# Side-chain changes in a minibinder against a Pseudomonas DUF1493 protein

The target was a DUF1493 domain-containing protein from Pseudomonas.

Target sequence: MHLAPGFPDDANMRQLMQLLHEEIGLPERKALHLKTAINLDLDCDGADARHLLLALEEQFELDLADFDSYRYFQPEGFDPHLKRRAKGRGDKLPLTIGMLYQAIKLRRWDTRALESL

Starting binder sequence: SDEDDLTPEELIEAIRFIIKEIRSLQAQLAAAQAAGSSDPEIAKLRRKLGRMISIYQKYLPIAQERLREAQQ

The predicted pose of the binder on its target:
């Protein structure tokens, strides 16, 4: 795992990167940076996405009330982070490591704020 | 986070999905153990199974109460 220069080096970032490694795996040959999209660049989707979101809630006590899985993923079956009215959106938006890190610092997901990063 | 808006039927289907995932993960764990898979792979399956069991425990009583209310 290769991190670009300027990556935050604090406990939250270290814990987040370990969680990503454990839940979805991280590439050996690809440099990672804050703009790396876990869904588009690292192929996190489906059950892996569901479990990652559950782990984020557990480990960071992250408030995901504003999170909408349909913006980033193709959820199937039950997804506790699914907003029904969002179903059927077009192209998926990037869900970046930077967005996850900032949400952890804020202790909550704020779609408008995080997608403006 | 919209579980208050689910009909009793939708909650029952969610429970069925959760049970199916638990059974799938149990089978995957058994197969991985039989194949001698690595400790990290076994641990990952156990974490996933634990999360789905926790969701089951949270939503089962909700579904049962909503079903009882619908039968009155």
């Amino acid at each position: 795992m290769h991190l670009a220069p300027g990556f935050p080096d604090d406990a939250n970032m270290r814990q987040l990167m370990q969680l990503l490694h454990e839940e979805i795996g991280l590439p050996e040959r690809k440099a990672l940076h804050l703009k790396t999209a876990i869904n588009l660049d690292l192929d996190c989707d489906g059950a892996d996405a569901r479990h990652l979101l559950l782990a984020l809630e557990e480990q960071f006590e992250l408030d995901l009330a504003d999170f909408d899985s349909y913006r980033y993923f193709q959820p199937e079956g039950f997804d506790p982070h699914l907003k029904r009215r969002a179903k059927g959106r077009g192209d998926k938006l990037p869900l970046t490591i930077g967005m996850l890190y900032q949400a952890i610092k804020l202790r909550r997901w704020d779609t408008r704020a995080l997608e403006s990063l | 986070s919209d579980e208050d808006d689910l009909t009793p039927e939708e909650l029952i289907e969610a429970i069925r999905f959760i049970i199916k995932e638990i059974r799938s993960l149990q089978a995957q764990l058994a197969a991985a153990q039989a194949a001698g898979s690595s400790d990290p792979e076994i641990a990952k399956l156990r974490r996933k199974l634990g999360r789905m069991i926790s969701i089951y425990q949270k939503y089962l009583p909700i579904a049962q109460e909503r079903l009882r209310e619908a039968q009155q």

All structures and binding outcomes here were predicted by computation, and none was measured in an assay.

## E10S+I18W+K44R

The variant E10S+I18W+K44R was predicted to bind far more weakly than its parent, the starting design. In the parent, E10 formed a salt bridge with target R84, I18 lay against target F78, and K44 hydrogen-bonded to the backbone of target E23. The variant could not be placed reliably on the target, and no single change could be blamed.

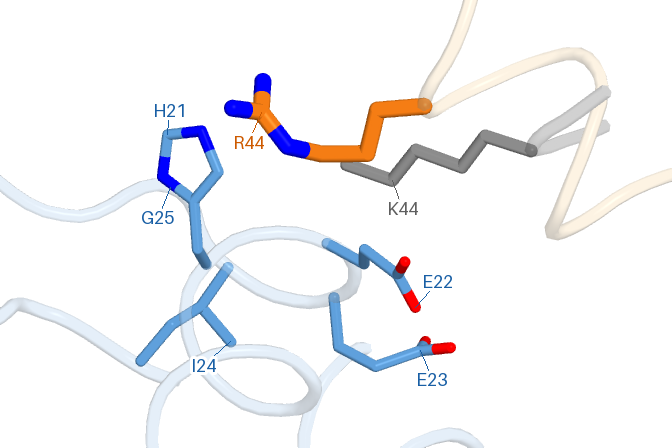
Binder change K44R near target H21 through G25, with the old side chain in gray, the new one in orange and target residues in blue. Throughout, dashed lines are the polar contacts of just the one model drawn; the text counts only contacts that most of the models share.

## L6F+M52R+Y59F

The calculation strongly disfavored L6F+M52R+Y59F. Binder L6, M52 and Y59 had rested against target R84, H51 and F78, respectively, and no dependable complex emerged after their replacement. A charge at position 52 may have suited the site poorly, but that change was not tested alone.

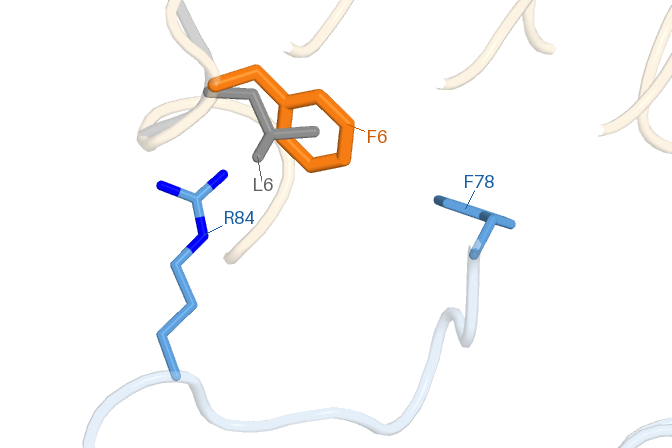
Binder change L6F, overlaid on the parent's pose, with target F78 and R84.

## K48R

K48R was predicted to bind more tightly and became the parent. In the binder's second helix, K48 had paired with target D48 and leaned on target H51. Arginine kept these contacts and also reached target E23, through a salt bridge and a hydrogen bond to its backbone. Binder R51 gained a hydrogen bond to target H51 and packing against target E58. Arginine's broad guanidinium group probably spanned the acidic residues better than lysine's amine could.

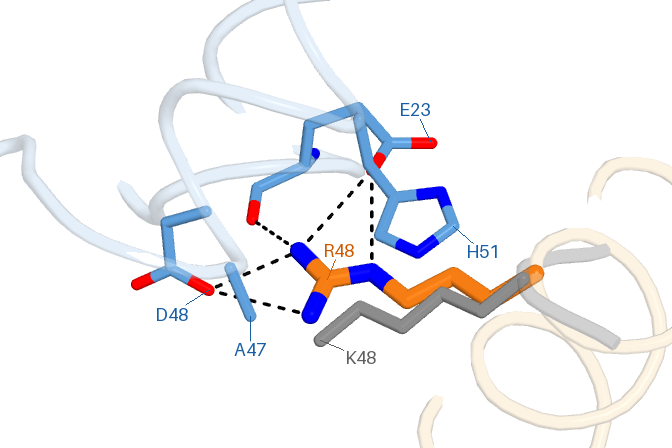
Binder change K48R with target E23, A47, D48 and H51.

## S54R

S54R left predicted binding about the same, and the parent was retained. Binder S54, in the second helix, had no consistent partner, whereas arginine formed a salt bridge with target E58. However, the binder shifted, separating its A14 and I18 from target F78 and its F17 from target G77. The lost packing may have offset the new charge pair.

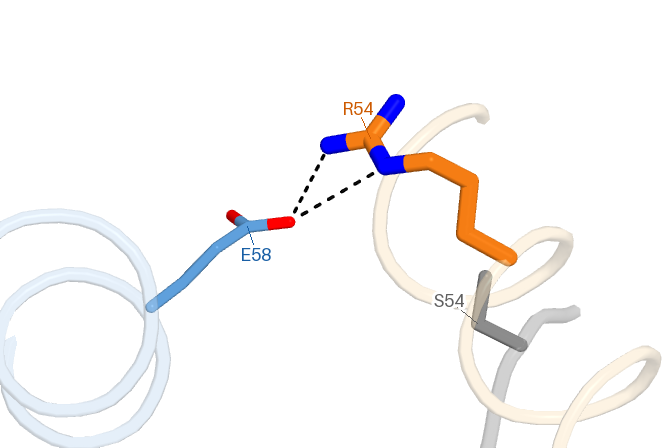
Binder change S54R with target E58.

## L6W+A14Y+M52Q

L6W+A14Y+M52Q underperformed badly in silico, yielding no trustworthy binding geometry. In the parent, L6 only grazed target R84, A14 sat against target F78, and M52 met target H51. Tyrosine may have been too large for the space alanine occupied, although the other changes could also have contributed.

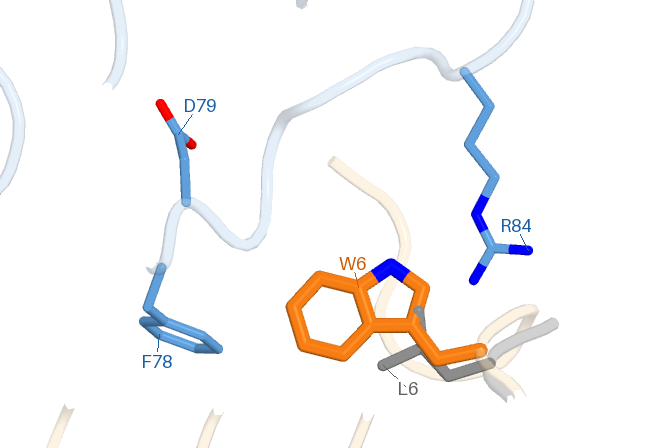
Binder change L6W, overlaid on the parent's pose, with target F78, D79 and R84.

## D2I+R51I+I55N

Much weaker binding was predicted for D2I+R51I+I55N, whose placement on the target was uncertain. Binder D2 had no lasting contact, but R51 had formed salt bridges with target E23 and E58, and binder I55 had covered target L54 and F78. Removing a complementary charge and a hydrophobic side chain together plausibly undermined the second helix's hold.

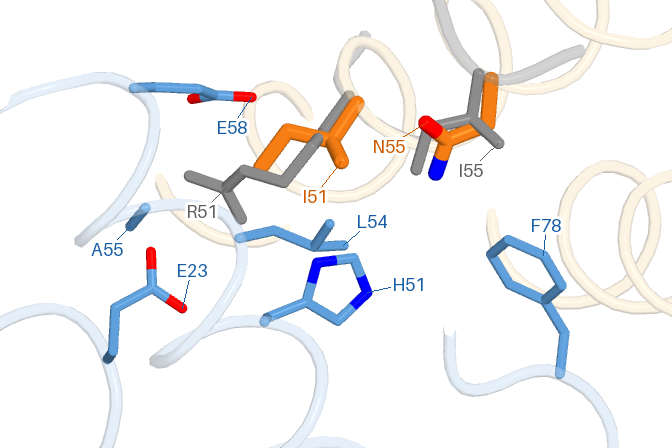
Binder changes R51I+I55N, overlaid on the parent's pose, with target E23, H51, L54, A55, E58 and F78.

## E21D+L25R+R48K

E21D+L25R+R48K was heavily disfavored by the calculation. It shortened the binder's acidic partner for target R50, put a charge at the previously unengaged position 25, and removed the arginine linking target E23 and D48. With no reliable model of the complex, these effects could not be separated.

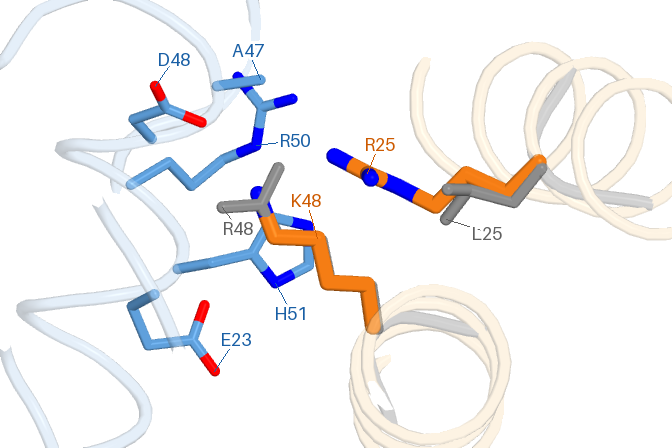
Binder changes L25R+R48K, overlaid on the parent's pose, with target E23, A47, D48, R50 and H51.

## R51I

On its own, R51I underperformed the parent in silico. Isoleucine preserved packing against target L54, A55 and E58, but lost the salt bridges to target E23 and E58 and the contact with target H51. The binder also moved, drawing its F17 off target G77 and its I18 and I55 off target F78. Hydrophobic bulk apparently could not replace arginine's charged tip.

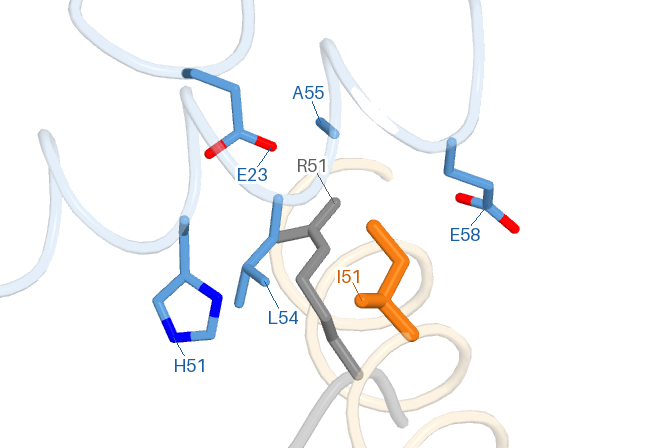
Binder change R51I with target E23, H51, L54, A55 and E58.

## D5A+R48Y+Y59S

Predicted binding fell sharply with D5A+R48Y+Y59S, and the bound arrangement was unresolved. Binder D5 had no regular partner. Tyrosine could not reproduce R48's salt bridges to target E23 and D48, and serine lacked the ring that Y59 had set against target F78. Either loss might have mattered.

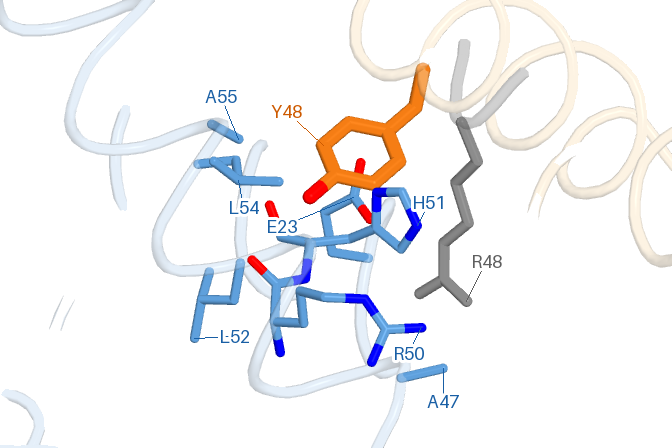
Binder change R48Y, overlaid on the parent's pose, with target E23, A47, R50, H51, L52, L54 and A55.

## E21W

The single change E21W was predicted to bind far more weakly. E21, in the binder's first helix, had formed a salt bridge with target R50, and with tryptophan there no credible complex was found. The lost charge, the bulky ring or both could have been responsible.

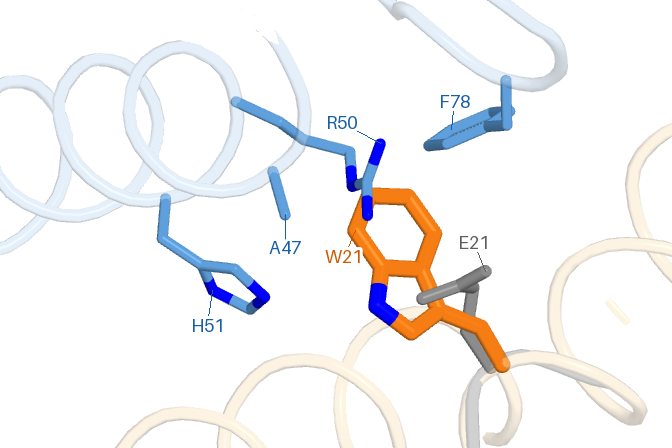
Binder change E21W, overlaid on the parent's pose, with target A47, R50, H51 and F78.

## L6Q+F17M+L25Q

The calculation disfavored L6Q+F17M+L25Q. Binder F17 had nestled against target R50, G77 and F78, whereas methionine found no stable contact. Q6 lost leucine's faint contact with target R84, and Q25 merely brushed target H51. The binder shifted, and its A14, I55 and Y59 all left target F78, suggesting that the hydrophobic cluster had loosened.

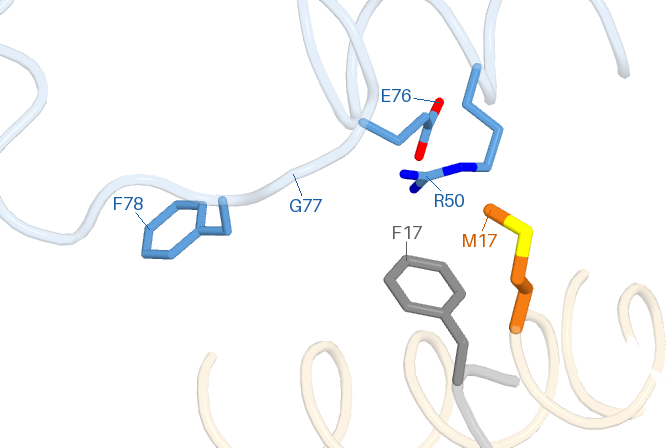
Binder change F17M with target R50, E76, G77 and F78.

## D2P+P8I+S54R

D2P+P8I+S54R outperformed the parent in silico and was carried forward. None of the replaced residues had steadily engaged the target. Now binder P2 lightly touched target E57 and P80, I8 remained without a partner, and R54 paired with target E58, while binder Y59 lost contact with target F78.

S54R alone had been neutral, but this time the first helix kept its packing. D2P or P8I may have helped accommodate the new salt bridge, though the contacts did not show how.

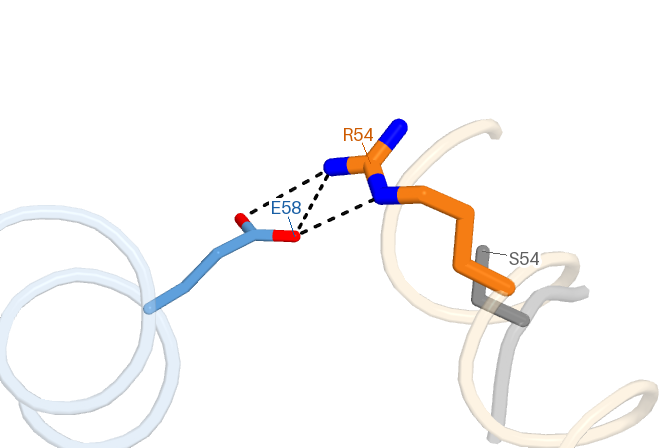
Binder change S54R beside target E58.

## R48H

R48H was predicted to bind more weakly than the new parent. Histidine stayed against target H51 and hydrogen-bonded to target E23, while binder K44 took over the bond to that residue's backbone. Arginine's salt bridges to target E23 and D48 disappeared, which probably made the shorter, mostly neutral side chain a poorer match.

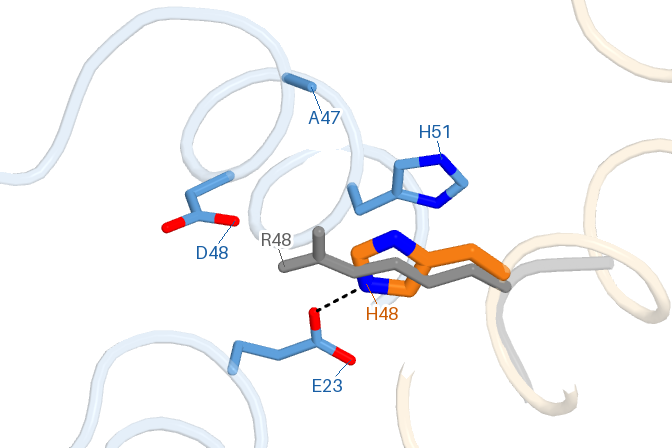
Binder change R48H with target E23, A47, D48 and H51.

## F17L

F17L was favored by the calculation and became the parent. Like phenylalanine, leucine in the first helix lay against target G77 and F78. Binder M52 and Y59 now also reached target F78, although binder R51 lost its salt bridge to target E23. A compact, branched side chain may have let its neighbors close around the target's ring while holding its own contacts, which flexible methionine had not done in the earlier combined variant.

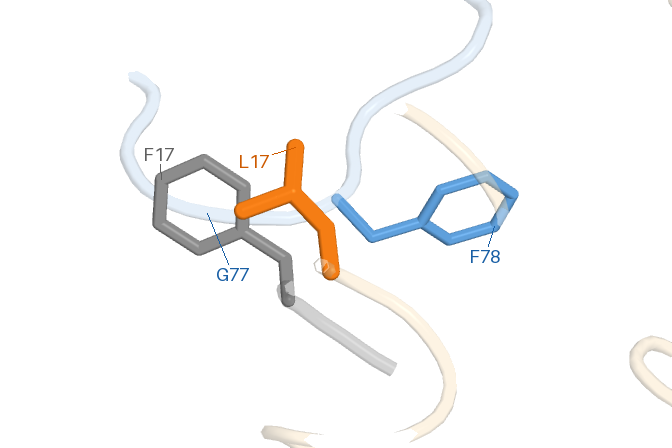
Binder change F17L with target G77 and F78.

## P2A+I18E+R51E

In silico, P2A+I18E+R51E fell far behind the parent and had no well-defined bound position. Binder P2 had made only glancing contacts. I18E put an acid where the binder had met the hydrophobic target F78, and R51E reversed the charge facing target E58. Both were plausible liabilities, but neither was isolated.

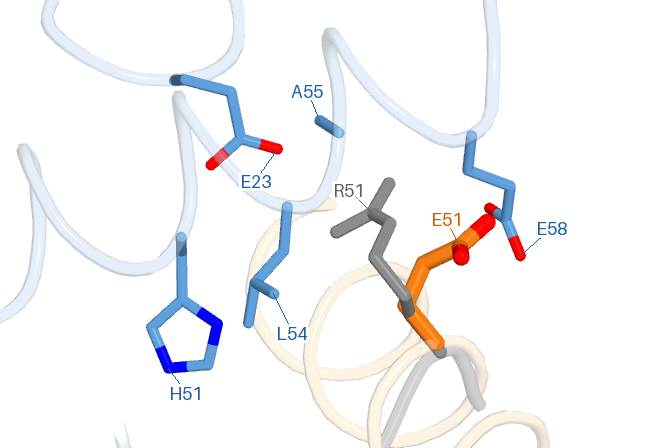
Binder change R51E, overlaid on the parent's pose, with target E23, H51, L54, A55 and E58.

## R48K

The reversion R48K was predicted to bind much more weakly. Lysine retained the contacts with target D48 and H51 but no longer reached target E23. That glutamate instead gained a backbone hydrogen bond from binder K44 and a salt bridge from binder R51. Meanwhile, binder E21, K44 and R47 lost packing against target H51, E23 and E22, respectively. The neighbors apparently could not compensate for an arginine spanning target E23 and D48.

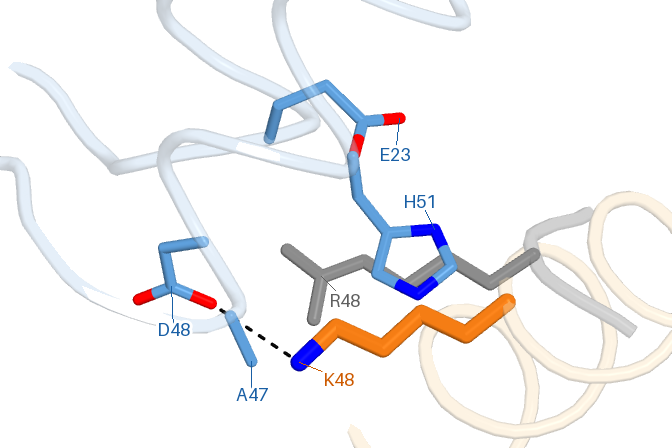
Binder change R48K with target E23, A47, D48 and H51.

## The best design: D2P+P8I+F17L+K48R+S54R

The best design carried D2P+P8I+F17L+K48R+S54R. It was predicted to bind far more tightly than the starting design, with a confidently modelled interface.

Final binder sequence: SPEDDLTIEELIEAIRLIIKEIRSLQAQLAAAQAAGSSDPEIAKLRRRLGRMIRIYQKYLPIAQERLREAQQ

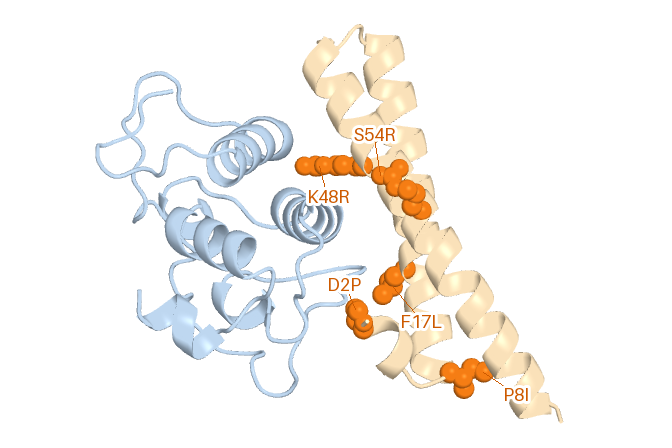
The whole final complex, with the target in pale blue, the binder in pale orange and side chains that differ from the start as orange spheres.

## What the predictions favored for this target

The predictions favored arginines along the binder's second helix, facing the target's acidic residues. Position 48 was the clearest case: arginine joined target E23 and D48 and outperformed both lysine and histidine. Binder R51 combined packing with a salt bridge to target E58 and was preferred to isoleucine. Binder R47 and R54 paired with target E23 and E58, respectively, although R54 brought no gain alone. On the first helix the charges ran the other way, with binder E21 meeting target R50 and binder E10 meeting target R84.

Around target F78, the favored design placed a largely hydrophobic cluster of binder A14, L17, I18, M52, I55 and Y59. Only position 17 was changed alone, and there leucine was preferred to phenylalanine.

The calculations argued against removing arginine at binder positions 48 or 51 and against trading E21 for a bulky aromatic residue. Less directly, the combined variants argued against adding charge, polarity or much larger side chains around target F78.